The target is the C-terminal region of a TonB protein from Sphingobacteriaceae.

Target sequence: MKFTVIGGLSFVLCMITASFPGYATEQAPDRLVIGGDTLLLHALPLEQWKERNQWDKPFFPDSLLEINTGCWRGYIAYWEVIDNRLYLTDIYNCDRSAKTELDVLFPGKVQDNRVYADWFSDTVTTYNGELIYYEHSGFSAIYEHEWELVFAEGHKISEKYFDNSLSKNTPVIMWDGHDLIPMIDSLINWSTLPPVEEELKVVLWVETDEQGRLDSIHFERSESDPFNREAVRVLGLVTHRLPIIYKRGRFLPKIFAVPFVFTPEKQRRFRSVANITSEDYLAVK

Starting minibinder: MSVEEFLDAFRQIGKYFGIDPELLEELVEKLREMVEDFMEERGLEEFDEIPDSPKLMDQFRREFAKVLQSAPQEVRDKLREIAESNIPVIDFLR

Structure prediction before any mutation:
Amino acid sequence: MKFTVIGGLSFVLCMITASFPGYATEQAPDRLVIGGDTLLLHALPLEQWKERNQWDKPFFPDSLLEINTGCWRGYIAYWEVIDNRLYLTDIYNCDRSAKTELDVLFPGKVQDNRVYADWFSDTVTTYNGELIYYEHSGFSAIYEHEWELVFAEGHKISEKYFDNSLSKNTPVIMWDGHDLIPMIDSLINWSTLPPVEEELKVVLWVETDEQGRLDSIHFERSESDPFNREAVRVLGLVTHRLPIIYKRGRFLPKIFAVPFVFTPEKQRRFRSVANITSEDYLAVK
Amino acid sequence: MSVEEFLDAFRQIGKYFGIDPELLEELVEKLREMVEDFMEERGLEEFDEIPDSPKLMDQFRREFAKVLQSAPQEVRDKLREIAESNIPVIDFLR
Repeated sequence: MKFTVIGGLSFVLCMITASFPGYATEQAPDRLVIGGDTLLLHALPLEQWKERNQWDKPFFPDSLLEINTGCWRGYIAYWEVIDNRLYLTDIYNCDRSAKTELDVLFPGKVQDNRVYADWFSDTVTTYNGELIYYEHSGFSAIYEHEWELVFAEGHKISEKYFDNSLSKNTPVIMWDGHDLIPMIDSLINWSTLPPVEEELKVVLWVETDEQGRLDSIHFERSESDPFNREAVRVLGLVTHRLPIIYKRGRFLPKIFAVPFVFTPEKQRRFRSVANITSEDYLAVK
Repeated sequence: MSVEEFLDAFRQIGKYFGIDPELLEELVEKLREMVEDFMEERGLEEFDEIPDSPKLMDQFRREFAKVLQSAPQEVRDKLREIAESNIPVIDFLR
């Protein structure tokens, strides 16, 4: 898996998120088997084990340690729930080309090729099915099926299911920045702007309400700045294309960063083409 | 992405979330020093060499986190709020 090229704001947001324990930057999840189904586990029971046991070394030697931005912990573990008990079954390196021996890590505790996770007490999310919504941070990815599981010292004591697929009559948003950014550029009234001598970014911070509608817009530039005014005007023309976040049967209010990029090249290109009436263009899309 | 673009992006996020301007600039300067030291110690000529290498990226992430954890509690509380917000940025979908 290769790094995805991302903009500066996205990169920094991911870095900030990764700096606070308990927030998942998009990582290759552990796997959880329940009743023959394999689920993606949004929790790291071995990191809790490491902390509890003051374990400070990787599970694999450097020659097998396949760290990447999608797997900073250096491993992917496999778990199984049997009779409401959580068991560790396998520890693989990040590309799953090798596995470690459980007897080495858990001497005297391996029974039937598994280790009872008696150290683990937490509320966790698991999921499977189709990916409905992906966020680059990975933290808010929305899958078709979602379970909230509660473990107490390795015992599963409760389970709550959420059918996110029931949102098919509500906007389910796959961000398609490929189409939105060119649309924004075509809607800018370039002829009314001052000459653009070098690249200029105007970032609008957009907040949506509990119905997924535009609630507020924040910015750092002056309200009288012509590029800021144009960015705000154009945002108003595309509010229906802003992502709507739906999860667990509810719309969630969300904050979005919307960068408007002005360059001399764009200004030359769009001045020579004369501006298109935005309503006619937007009606096609 | 350049070092200056990286630092400017951090500054913009900090301003939006209301980090005190003086404390924010102090943190940005600590980040600048860390990035410059990180690149010099490893012989890197361009910032973009870091995200292109998983090992460099992991090392950088750890150093970045140390700088953020050195900030006053007021700033760390705002940074935690930013982490909790999980803000999508449209331009990363390109």

All structures and changes in binding described here were computed, not measured.

The first trial gave the binder proline in place of Phe64 and lysine in place of Arg80. The predicted effect was strongly negative, and no reliable complex emerged. Phe64 had rested against target Met15 and Ile16, and Arg80 against target Phe20. Proline was the likelier culprit, since it removed a large hydrophobic side chain and tends to disrupt helices.

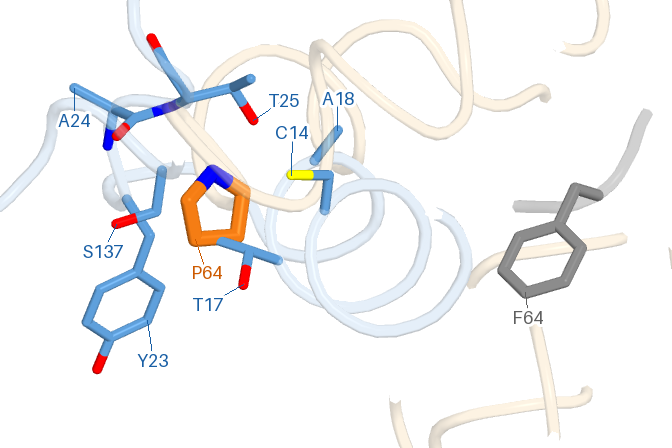
Proline (orange) in place of Phe64 (gray), overlaid on the earlier pose, with target Cys14, Thr17 and Ala18 in blue. Only one of the repeated predictions is pictured each time, with dashes for its possible hydrogen bonds; the text goes by what most predictions agree on, which may be fewer bonds.

Next came asparagine in place of Gln12 and tyrosine in place of Ile13, with a negative predicted effect. Gln12 had only grazed the target, but Ile13 had nestled among target Leu9, Val12, Leu13 and Trp205. Tyrosine may have been too bulky there, although the variant's placement was too uncertain to tell.

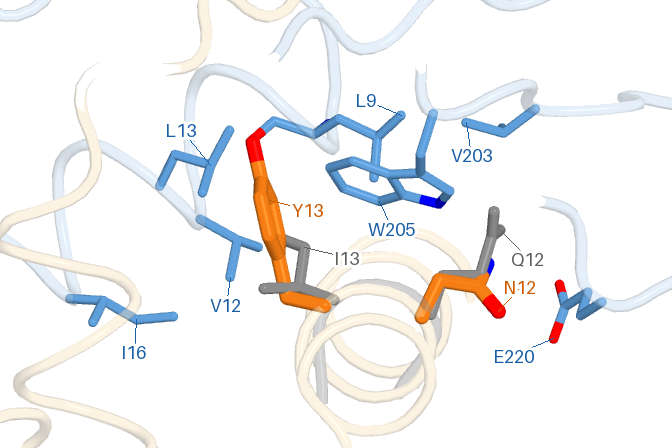
Asparagine and tyrosine in place of Gln12 and Ile13, overlaid on the earlier pose near target Leu9, Leu13 and Trp205.

Glutamate in place of Arg80 with leucine in place of Ile90 was neutral in the prediction. Glu80 still touched target Phe20 despite the reversed charge. In the binder's tail, Leu90 traded target Leu180 for Trp175 and Val258 while keeping the backbone hydrogen bond to target Ala257. Neither mutation was kept.

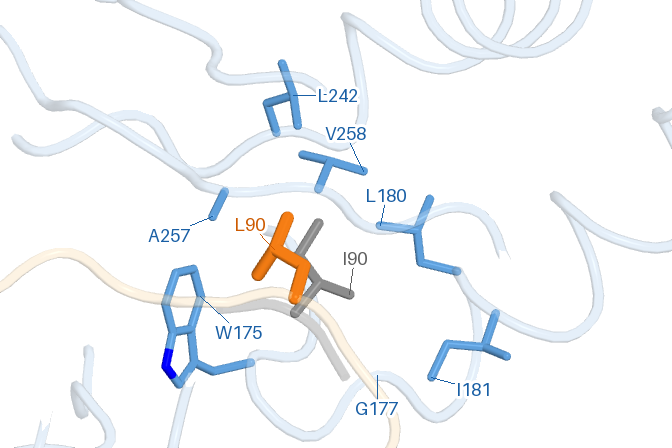
Leucine in place of Ile90, with target Trp175, Leu180, Ala257 and Val258.

With arginine in place of Gln12 and leucine in place of Pro51, the predicted effect was positive, and this became the current lead. Both original residues had made only glancing contact. Arg12 lay along target Leu9 and Val203 and formed a salt bridge with target Glu220, using both its long aliphatic stem and its charged tip. Leu51, in helix 3, met target Phe3 and Phe11. Either mutation could have supplied the gain.

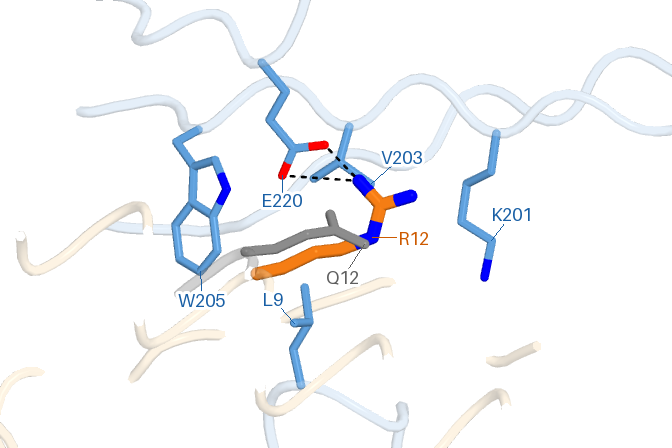
Arginine in place of Gln12, with target Leu9, Val203 and Glu220.

Isoleucine in place of Val89 plus tyrosine in place of Phe92 left predicted binding about unchanged, so the current lead stayed. Ile89 retained target Leu13 and Trp205 and added Ile255, but lost a hydrogen bond to target Ser10. Tyr92 remained against target Leu180 and Pro259 and gained a backbone bond to target Ala257. These exchanges apparently balanced out.

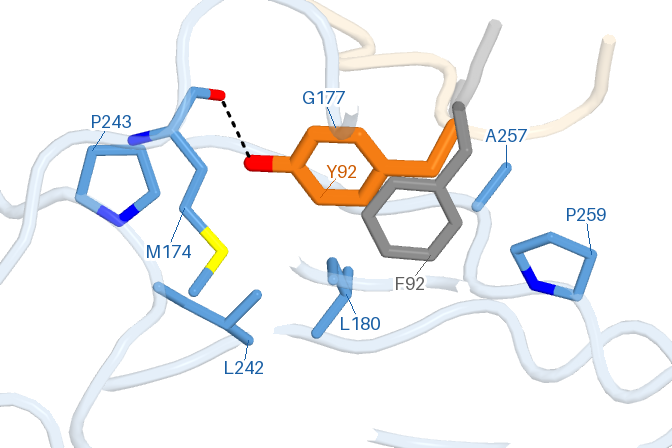
Tyrosine in place of Phe92, with target Leu180, Ala257 and Pro259.

The following trial combined glycine in place of Phe10, methionine in place of Leu79, and tyrosine in place of both Val89 and Phe92. Its predicted effect was sharply negative, with no dependable binding mode. Phe10 had covered target Val12 and Ile16, and Leu79 had covered target Ile16 and Phe20. Glycine probably left a cavity and loosened helix 1, though the other mutations may have contributed.

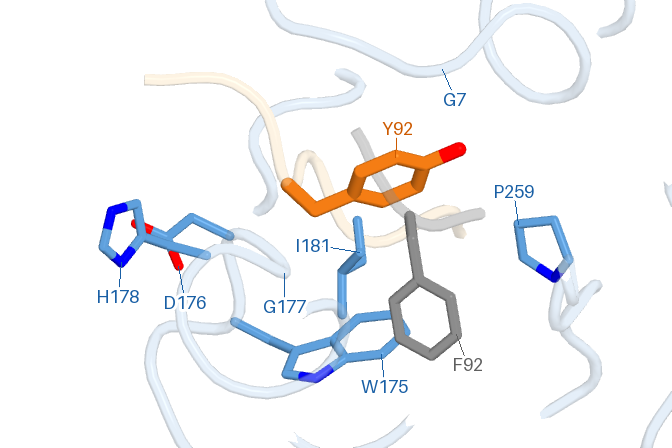
Tyrosine in place of Phe92, overlaid on the earlier pose near target Trp175, Ile181 and Pro259.

For asparagine in place of Leu79 and valine in place of Ile90, the predicted effect was strongly negative, and the binder could not be placed with confidence. A small polar amide was plausibly a poor match for target Ile16 and Phe20, which leucine had covered. Valine could in principle have kept the backbone bond to target Ala257, but its role was not isolated.

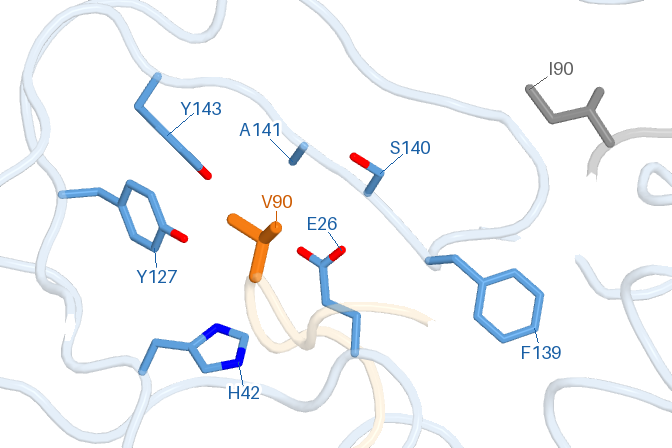
Valine in place of Ile90, overlaid on the earlier pose, with target Tyr127, Phe139 and Tyr143.

Tyrosine in place of Phe6, histidine in place of Arg12, aspartate in place of Ala83 and asparagine in place of Asp91 together had a negative predicted effect. The binder adopted a different pose. Tyr6 left target Phe11 and Val12 for Ile16, and His12 lacked the salt bridge to target Glu220. Asp83 moved from around target Phe20 to Gly7 and Ser10, while Asn91 shifted to target Met15. So broad a rearrangement could not be pinned on one mutation.

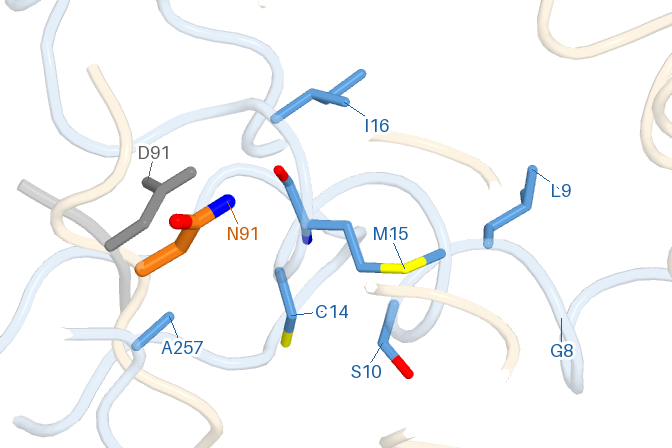
Asparagine in place of Asp91, with target Gly8, Leu9 and Met15.

Another trial put valine in place of both Ile13 and Ile90, and leucine in place of both Phe64 and Ile87. The predicted effect was heavily negative, leaving no trustworthy pose. Ile13 and Phe64 had gripped the target helix spanning Leu9 to Ile16, while Ile87 and Ile90 had met target Ile255 and Ala257. Every replacement was still hydrophobic, which suggested that size and branching mattered too.

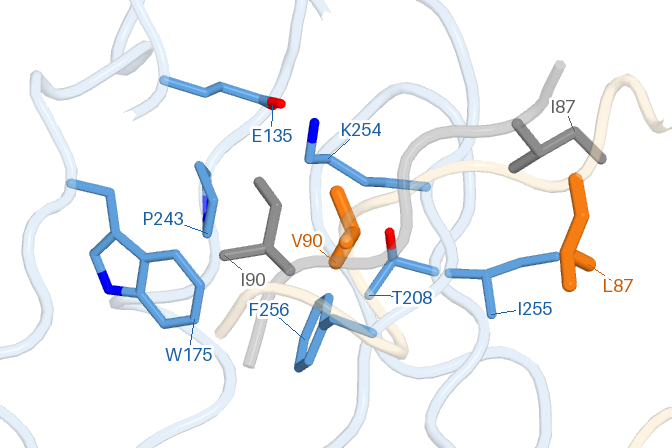
Leucine and valine in place of Ile87 and Ile90, overlaid on the earlier pose near target Trp175, Ile255 and Phe256.

Then came alanine in place of Arg62, valine in place of Ile87, glutamate in place of Phe92 and aspartate in place of Leu93. The predicted effect was positive, and all four entered the current lead. Val87 reached target Leu13 and Phe256 as well as Ile255. Glu92 gave up some hydrophobic packing but formed a salt bridge with target Lys201. Asp93 let go of target Val5 and Ile6, and position 62 made no lasting contact before or after. Val87 and Glu92 offered the most plausible explanation, though neither was tested alone.

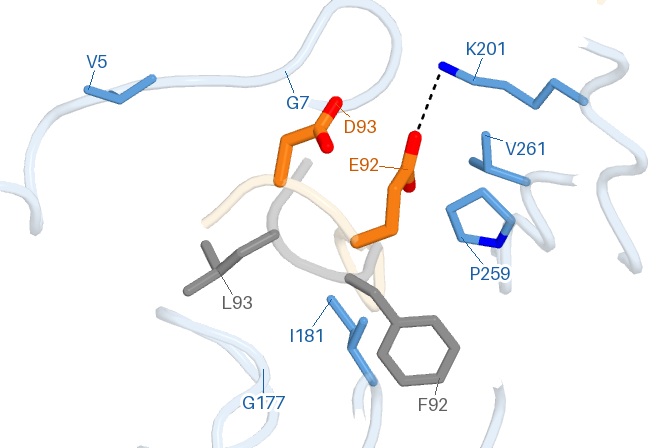
Glutamate and aspartate in place of Phe92 and Leu93, with target Ile181, Lys201 and Pro259.

Phenylalanine in place of Leu79 and isoleucine in place of Arg80 produced a large negative predicted effect. Both original residues had leaned on target Phe20 from helix 5, and the variant found no convincing fit. A rigid ring beside a beta-branched side chain may have been the wrong shape for that surface.

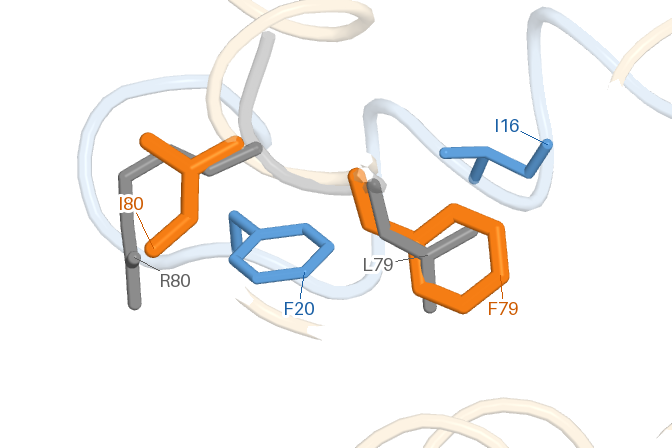
Phenylalanine and isoleucine in place of Leu79 and Arg80, overlaid on the earlier pose near target Ile16 and Phe20.

With tryptophan in place of both Tyr16 and Arg61, and tyrosine in place of both Pro54 and Val87, the predicted effect was strongly negative. Pro54 had no stable target contact, but Tyr16 had hydrogen-bonded to target Glu207, Arg61 had lain against target Met15, Ala18 and Trp72, and Val87 against target Leu13, Ile255 and Phe256. Larger rings may have crowded these sites, though there was no reliable pose to check.

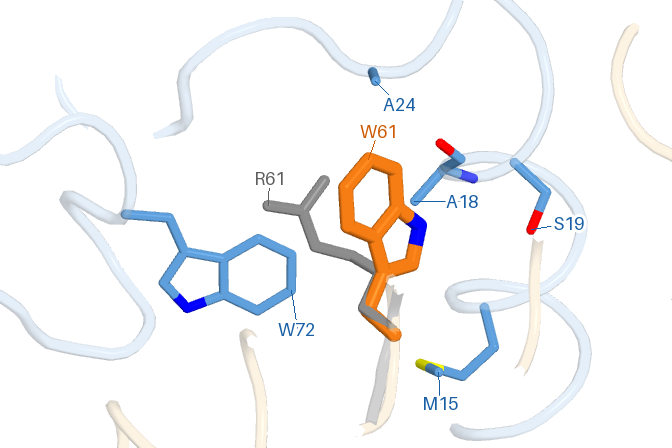
Tryptophan in place of Arg61, overlaid on the earlier pose near target Met15, Ala18 and Trp72.

Valine in place of Pro54 and arginine in place of Glu84 had an essentially neutral predicted effect and were not carried forward. Position 54 stayed out of steady contact, and Arg84 lost the packing against target Tyr23, which therefore seemed dispensable.

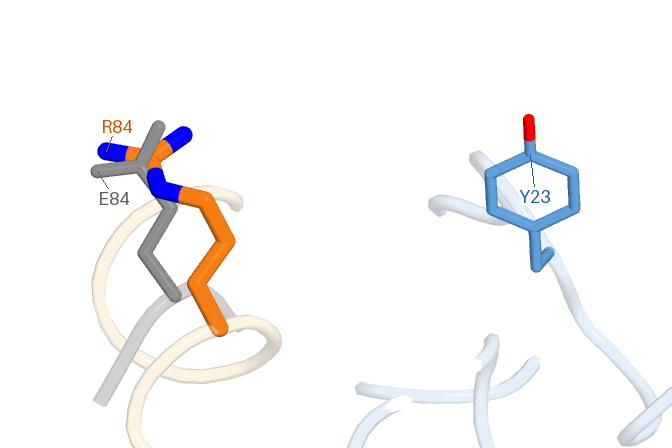
Arginine in place of Glu84, with target Tyr23.

Methionine in place of Phe10 and isoleucine in place of Pro88 gave a positive predicted effect, and both joined the current lead. Met10 preserved the packing against target Val12 and Ile16. Ile88 kept proline's contacts with target Lys254, Phe256 and Ala257, adding target Tyr133 and a backbone hydrogen bond to target Ile255. Unlike proline, isoleucine has a backbone NH to donate, so better pairing with the target strand was a reasonable explanation, though methionine may also have helped.

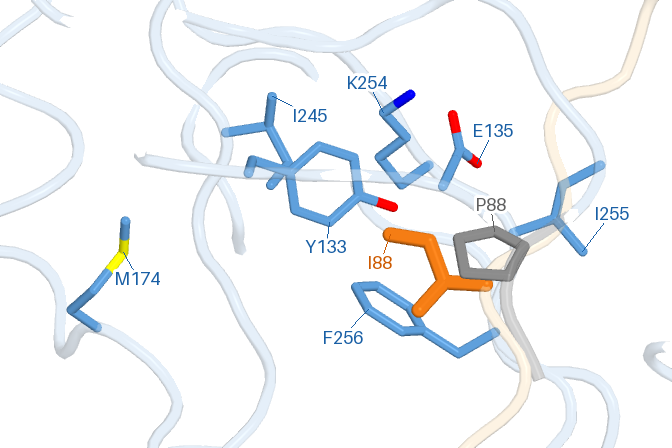
Isoleucine in place of Pro88, with target Tyr133, Lys254, Ile255 and Phe256.

For glutamate in place of Arg61 with tyrosine in place of Arg94, the predicted effect was sharply negative. Glu61 held on to target Met15 but lost Ala18 and Trp72, and elsewhere binder Arg12 lost target Lys201. Arg94 had only brushed target Trp175, and Tyr94 made no steady contact. That pointed toward position 61, where arginine's length and positive charge probably suited the tryptophan ring.

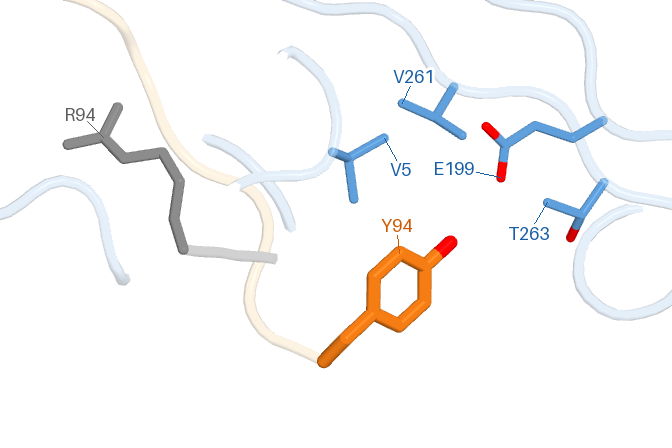
Tyrosine in place of Arg94, with the earlier binder overlaid on the new pose near target Val5, Glu199 and Val261.

Leucine in place of Tyr16 and glycine in place of Arg80 were strongly negative in their predicted effect. Leu16 still met target Trp205 and His218, but lost Ile255 and the hydrogen bond to target Glu207. Gly80 scarcely reached target Phe20 and may have destabilized helix 5. Either loss could have mattered.

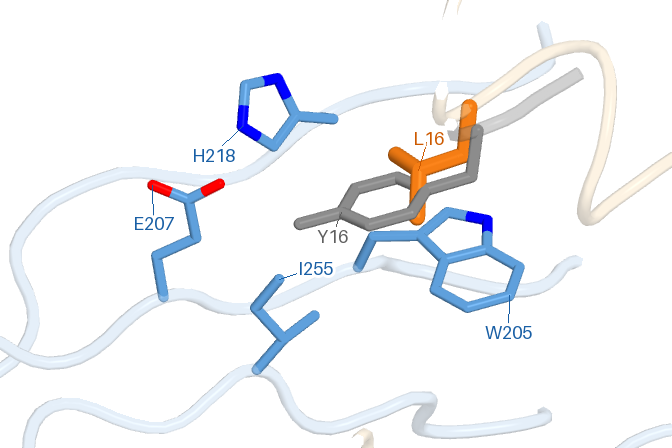
Leucine in place of Tyr16, with target Trp205, Glu207, His218 and Ile255.

The best design overall carried Met10, Arg12, Leu51, Ala62, Val87, Ile88, Glu92 and Asp93. Its interface was confidently modelled, and the predicted effect relative to the start was strongly positive.

Final sequence: MSVEEFLDAMRRIGKYFGIDPELLEELVEKLREMVEDFMEERGLEEFDEILDSPKLMDQFRAEFAKVLQSAPQEVRDKLREIAESNVIVIDEDR

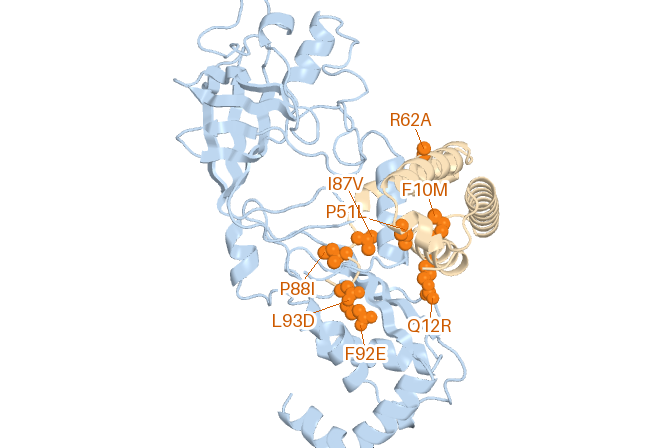
The final complex, with the target pale blue, the binder pale orange and the mutated side chains as orange spheres.

For this target, the predictions favored a closely fitted hydrophobic surface around the target helix from Leu9 to Phe20. Binder Phe6, Met10, Ile13, Leu51, Phe60, Phe64 and Leu79 supplied much of it. Around that surface they favored side chains that combined packing with polar character: Arg12 toward target Glu220, Tyr16 toward target Trp205 and Glu207, and Arg61 against target Trp72.

In the binder's tail, they favored aliphatic residues at positions 87 to 90, with backbone groups free to pair with target Ile255 and Ala257. Position 92 was more tolerant, and its salt bridge did not persist in the final model. Binder positions 80 and 84 each accepted a charge reversal.

The changes to avoid, all inferred from combined mutations, were proline or glycine in the contacting helices, larger rings at binder positions 13, 61 and 87, and replacements for Tyr16, Arg61, Phe64 or Leu79. Even hydrophobic substitutes at those last four positions appeared only in variants with much weaker predicted binding.